# Edits to a minibinder against RlpA

The target was the endolytic peptidoglycan transglycosylase RlpA from Acetobacteraceae.

Target sequence: MKVQRGPASYYADRFHGRKMANGERFDRDSNSAASRTLPLGTTVQVTNLANGRTATVKIEDRGPYVGNRVIDLSPATAETLGMINAGVVMVEVRPVQMASLQNF

Starting minibinder: MTDLERQEAELIESYERYGEFMRELKEERAAGLGDSAENKKDYNETAESLVGIQIDLKQVRAAIRAAQ

Modelled complex:
């Protein structure tokens, strides 16, 4: 799968506890994320291109459908990436393969 | 075909969820409740999302018809 680059934002508070596309409820403290194109269950690494910070998230919801945004993140992930005050940042979204996580 | 049908089902479900958000936001406005800056932001984004979902849904449905 190709690396995606584009704007990212994070869920508004009103979404906490609402069902995601995978049937689970969104938790603002989780690593859940939304993508229009990545399969549900995909694990991705997100890099904030402004500061180089990274976080690993799981695609569990659909969207965003606003402009050219490529991913929406939980507030907890947004805090890890240092993007709370900025609101929207440019990110790189890189799918993580399970085999690359194993020790040799 | 099953992947296109799955995409359609996901878009329909998203449309229903965002429709619920829009109804709640309209109820907040009718009630005169606070969070006017937050309501305006959420309202505009929800409205744009509903349009985006409809565009995507039309495209998926056209692809389903073409595959039949």
């Amino acid at each position: 799968m190709k690396v995606q680059r584009g704007p990212a934002s994070y869920y508004a508070d009103r979404f906490h506890g609402r069902k995601m596309a995978n049937g689970e409820r969104f938790d603002r403290d989780s690593n859940s994320a939304a993508s229009r194109t990545l399969p549900l269950g995909t694990t991705v690494q997100v890099t904030n291109l402004a500061n180089g910070r990274t976080a690993t998230v799981k695609i569990e919801d659909r969207g965003p459908y606003v402009g050219n945004r490529v991913i929406d993140l939980s507030p907890a992930t947004a805090e890890t990436l240092g993007m709370i005050n900025a609101g929207v940042v440019m990110v790189e979204v890189r799918p993580v393969q399970m085999a690359s996580l194993q020790n040799f | 075909m099953t992947d296109l049908e799955r995409q359609e089902a996901e878009l329909i479900e998203s449309y229903e969820r965002y429709g619920e958000f829009m109804r709640e936001l309209k109820e907040e406005r009718a009630a005169g409740l606070g969070d006017s800056a937050e309501n305006k932001k959420d309202y505009n984004e929800t409205a744009e999302s509903l349009v985006g979902i409809q565009i995507d849904l039309k495209q998926v449905r056209a692809a389903i018809r073409a595959a039949q």

All structures and binding effects described here were computed, and none was measured.

1. F21W ranked about level with the starting design, which remained the reference, meaning the best design so far and the base for the next edit. In the binder's first helix, Phe21 lay against the target's Phe15 and Arg18. Tryptophan met the same partners, so the larger ring apparently fitted without adding anything useful.

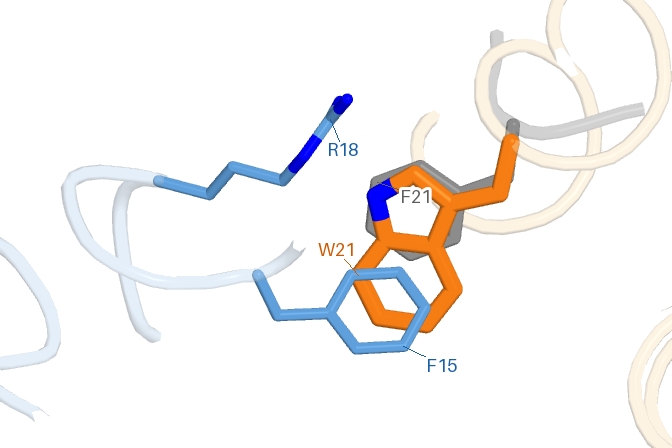
F21W beside target Phe15 and Arg18, with the old side chain in gray, the new one in orange and target residues in blue. Throughout, dashed lines are the polar contacts of just the one model drawn; the discussion ignores those that don't recur across predictions.

2. D56E left predicted affinity essentially unchanged and was set aside. Asp56, in the binder's second helix, formed a salt bridge with target Arg36. Glutamate carries the same charge on a side chain one carbon longer, and it preserved the pairing.

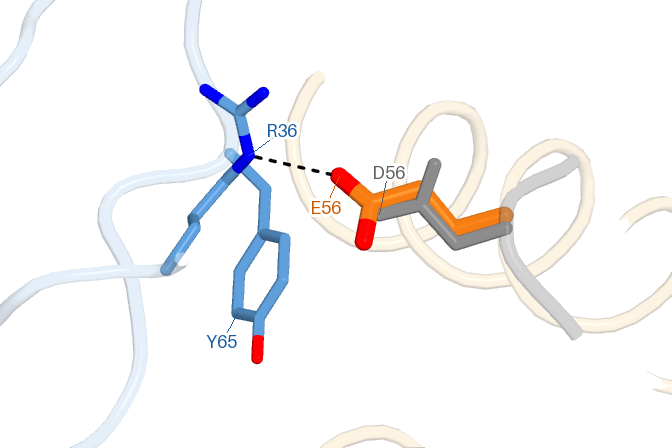
D56E with target Arg36 and Tyr65.

3. With E48I, the modelled interaction was about as strong as before, and the reference stood. Binder Glu48, in the second helix, rested against target Val66 and hydrogen-bonded to the backbone of Gly67. Isoleucine kept only the Val66 contact, while binder Phe21 gained one with target Arg14. Nonpolar packing may have made up for the missing hydrogen bond.

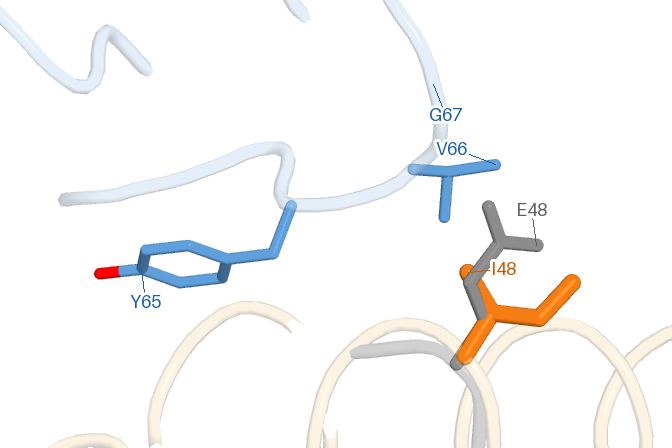
E48I alongside target Tyr65, Val66 and Gly67.

4. E28Q was expected to have little effect on affinity and was not kept. Swapping the acid for a neutral amide removed a salt bridge from the binder's first helix to target Arg14, and glutamine found no lasting contact in its place. That bridge therefore seemed dispensable in this design.

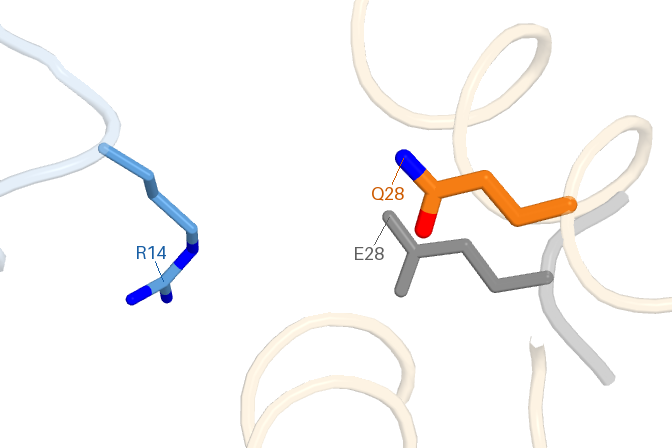
E28Q and target Arg14.

5. Y18F ranked much like the reference, so tyrosine stayed. Either ring at this first-helix position sat against target Tyr65, which suggested that the contact did not need the binder's hydroxyl group. Binder Phe21 also picked up a contact with target Arg14, without evident benefit.

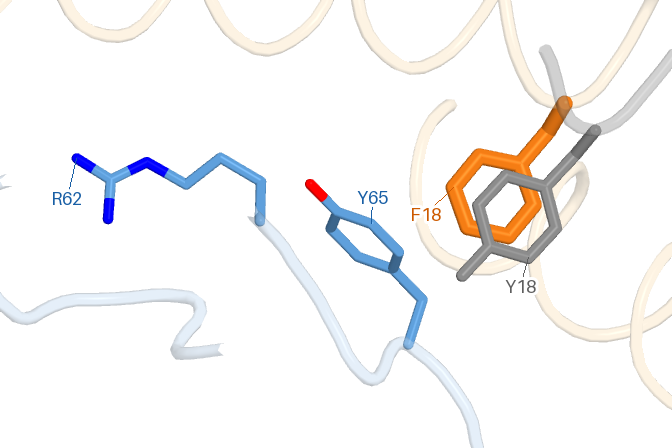
Y18F with target Arg62 and Tyr65.

6. The G52N variant was predicted to bind far more tightly and became the reference. Gly52, in the binder's second helix, had only grazed target Tyr65, whereas asparagine hydrogen-bonded to that loop residue's backbone. Elsewhere, binder Glu45 gained packing against target Val66, and binder Lys41 came near the similarly charged target Arg69. The new hydrogen bond plausibly anchored the loop, and replacing a flexible glycine may also have steadied the helix.

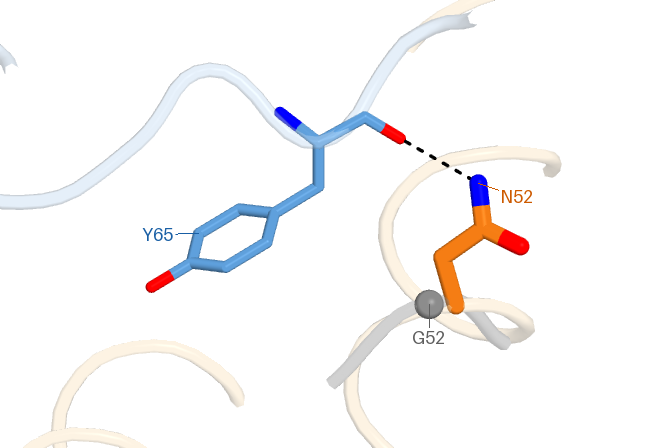
G52N next to target Tyr65.

7. K26L made no appreciable difference to predicted binding and was dropped. Neither lysine nor leucine at this first-helix position held a contact with the target, consistent with a site that had little say in the interface.

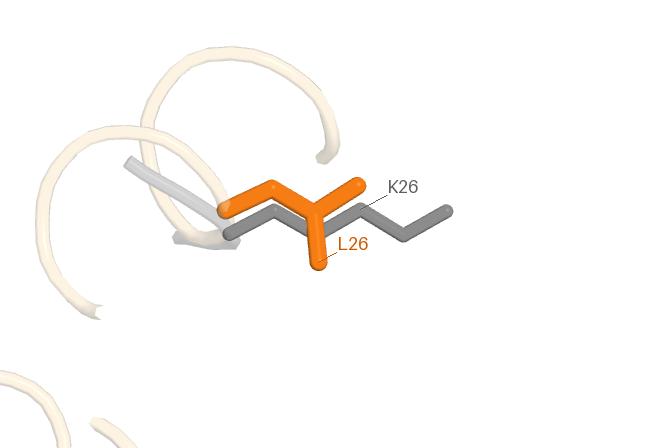
K26L on the binder, with no target residue near enough to be drawn.

8. The modelled interaction became much weaker with E45W, and the edit was discarded. Binder Glu45, in the second helix, had touched target Val66 and formed a salt bridge with Arg69. Tryptophan kept the Val66 contact and reached target Phe15, but gave up the bridge. Binder Arg17 and Asp42 gained packing against target Ala21 and Arg14, respectively, and binder Lys41 no longer sat near Arg69. The lost charge pair, perhaps together with the ring's bulk, appeared to outweigh all of this.

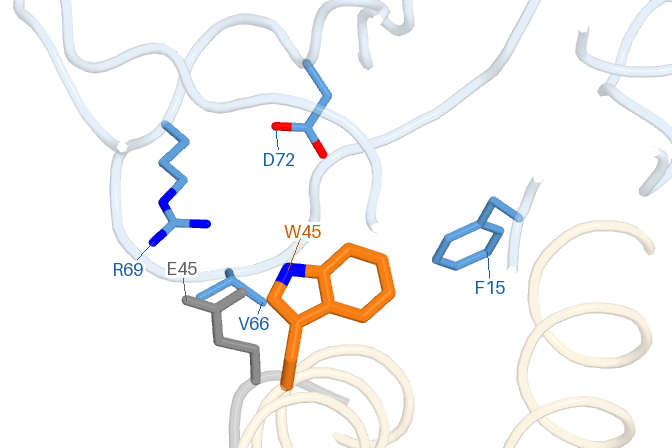
E45W among target Phe15, Val66, Arg69 and Asp72.

9. N39H was expected to enhance affinity, and it joined G52N in the reference. Asn39, in the binder's second helix, had no persistent target contact, and histidine only brushed target Arg14. Other contacts shifted: binder Tyr18 met target Phe15, binder Glu24 formed a salt bridge with Arg14, and binder Glu38 approached target Asp13, a potentially repulsive pairing. The benefit may have come indirectly, from how the helices settled against the target.

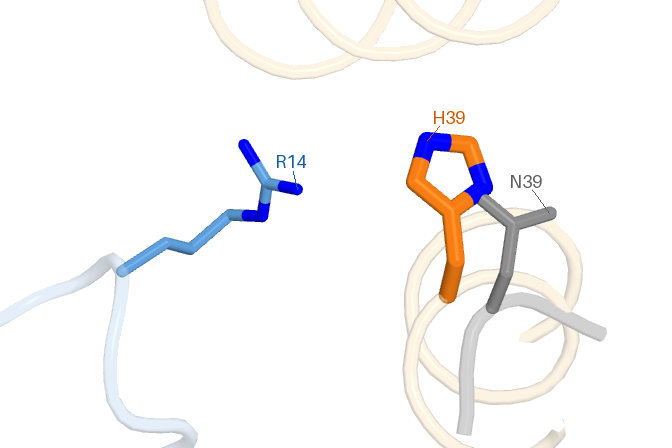
N39H near target Arg14.

10. E28G ranked worse, so glutamate was retained. Glycine removed this first-helix position's salt bridge to target Arg14. Binder Glu24 lost its own bridge to that arginine, and binder Arg17 and Tyr18 came away from target Phe15. Since glutamine had been tolerated here in an earlier reference, charge loss alone was an unconvincing explanation. Glycine may have loosened the helix and disturbed neighboring contacts.

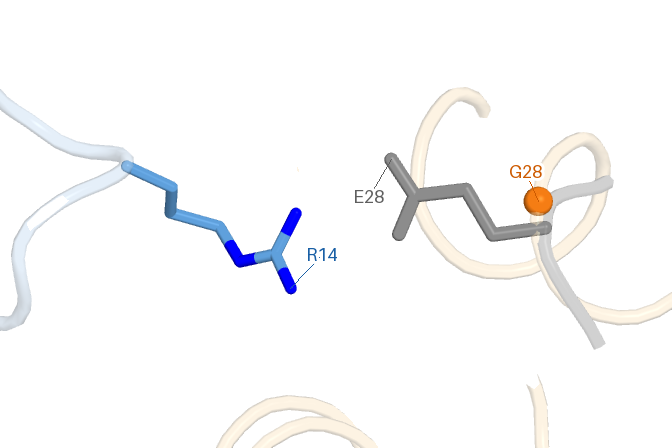
E28G and target Arg14.

11. Predicted affinity held steady with Q54A, and the reference did not change. Gln54, in the binder's second helix, had no stable partner on the target, and neither did alanine, so trimming the side chain apparently took nothing from the interface.

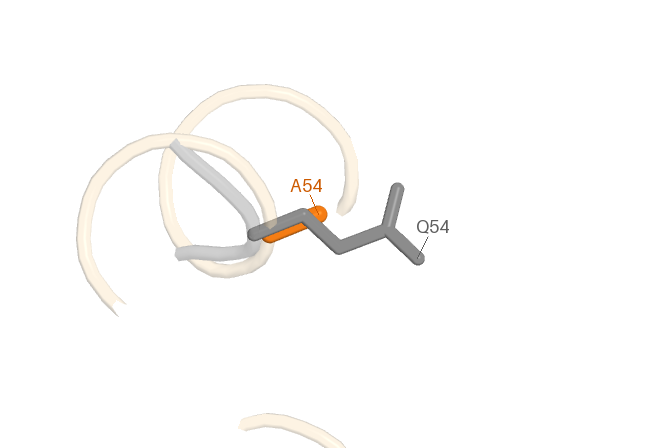
Q54A on the binder, with no target residue within drawing range.

12. The E10K variant was predicted to bind more weakly and was not carried forward. Glu10, in the binder's first helix, both lay against target Arg62 and formed a salt bridge with it. Lysine lost those contacts and instead hydrogen-bonded to the backbone of target Ala21. Binder Arg6 was also no longer close to the positive charge of Arg62, but neither change seemed to repay the loss of the acid.

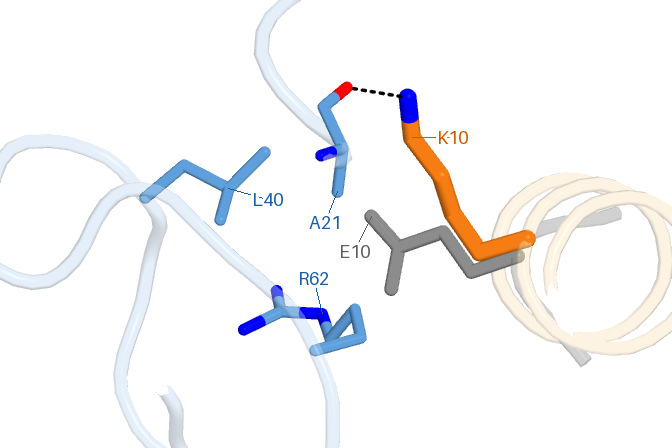
E10K with target Ala21, Leu40 and Arg62.

13. E10M was expected to reduce affinity, leaving the reference in place. Methionine preserved the packing against target Arg62 but could not form the salt bridge, and binder Arg6 again ceased to sit near that arginine. Because a neutral side chain also fell short, the lysine result probably reflected more than repulsion from an added positive charge.

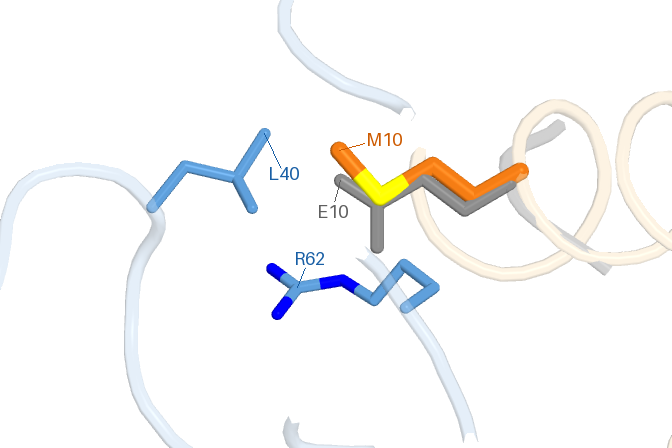
E10M with target Leu40 and Arg62.

14. E45Y weakened the modelled interaction and was rejected. From the binder's second helix, tyrosine still touched target Val66 and added a hydrogen bond to Asp72, but the salt bridge with Arg69 disappeared. Binder Arg17 also lost contact with target Phe15. Both aromatic replacements thus pointed to a preference for glutamate, although neither separated the effect of charge from that of size.

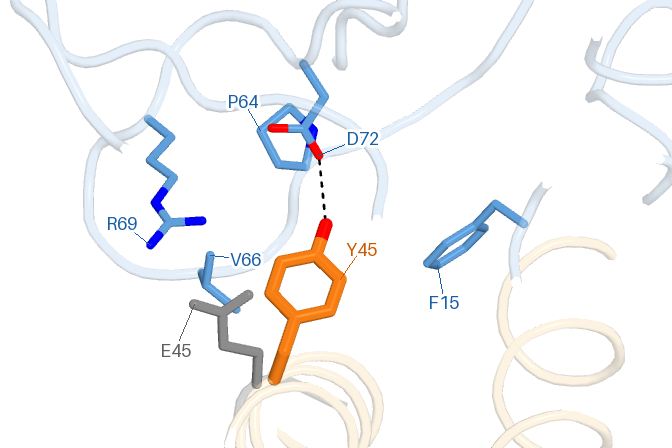
E45Y among target Phe15, Pro64, Val66, Arg69 and Asp72.

15. With F21L, the binder was predicted to bind more tightly, and the edit entered the reference. Leucine in the first helix contacted target Arg14, Phe15 and Arg18, just as phenylalanine had. Binder Arg17 lost its packing against Phe15, and binder Glu24 its bridge to Arg14, so the contacts did not explain the gain. Leucine may have fitted more comfortably than either aromatic ring, or helped through its strong tendency to form helices.

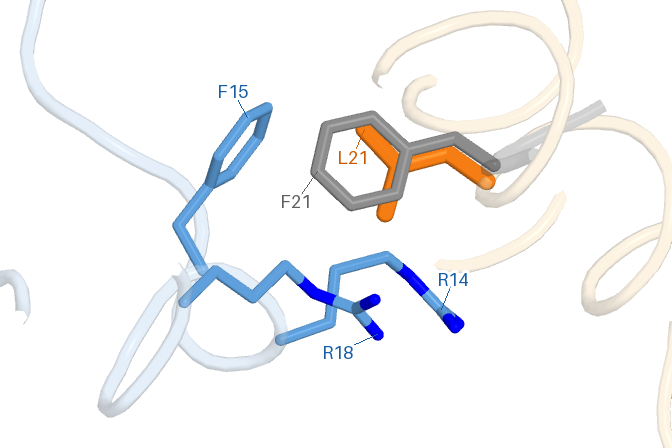
F21L beside target Arg14, Phe15 and Arg18.

16. E10H ranked worse than the reference and was not adopted. Like methionine, histidine lay against target Arg62 without forming a salt bridge. All three replacements at this first-helix position removed the negative charge, making that the likeliest common cause of their weaker predicted binding.

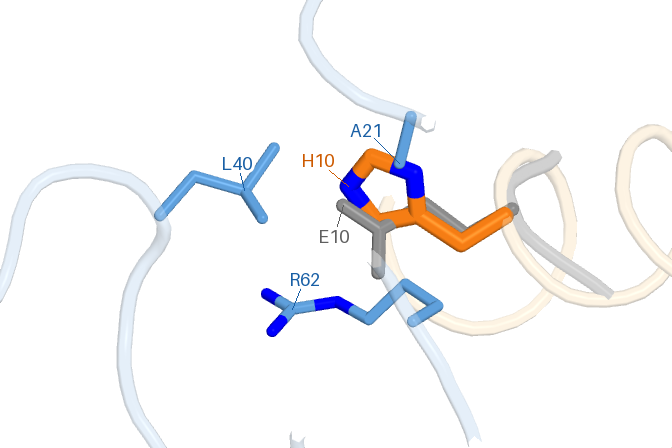
E10H with target Ala21, Leu40 and Arg62.

The best design overall carried G52N, N39H and F21L. It ranked far better than the starting design, and its interface was predicted with confidence.

Final minibinder: MTDLERQEAELIESYERYGELMRELKEERAAGLGDSAEHKKDYNETAESLVNIQIDLKQVRAAIRAAQ

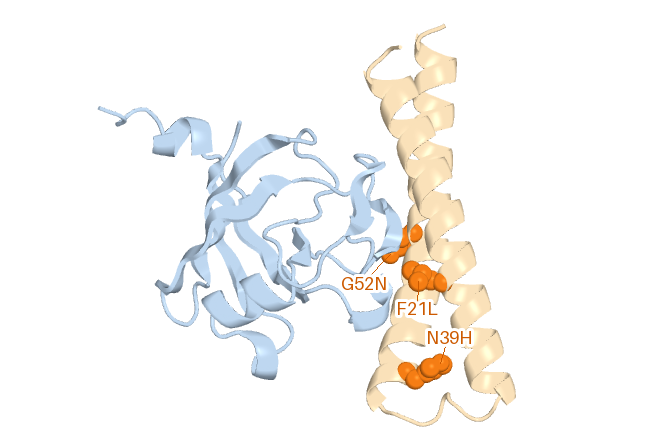
The final complex, with the target in pale blue, the binder in pale orange and the side chains that differ from the start as orange spheres.

Against this target, the predictions favored a binder that held the loop around Tyr65 with both packing and hydrogen bonds. Binder Leu11, Ser14, Tyr18, Asn52 and Ile53 gathered around that tyrosine, with Ser14 also hydrogen-bonding to it. The largest predicted gain came from asparagine at position 52, whose short polar side chain could reach the loop's backbone. At the target patch formed by Arg14, Phe15 and Arg18, leucine was preferred to an aromatic ring at binder position 21. Histidine was favored at position 39, possibly for indirect reasons.

The predictions also favored acidic side chains facing particular target arginines, above all binder Glu10 opposite Arg62 and binder Glu45 opposite Arg69. Further salt bridges joined binder Arg17, Glu24 and Asp42 to target Asp61, Arg18 and Arg14, respectively, though no variant edited those positions. Binder positions 18, 26, 48, 54 and 56 each tolerated the one replacement tried, and position 28 accepted glutamine. The changes to avoid, by these predictions, were removing the acid at position 10, putting a bulky aromatic at 45 and introducing glycine into the helix at 28.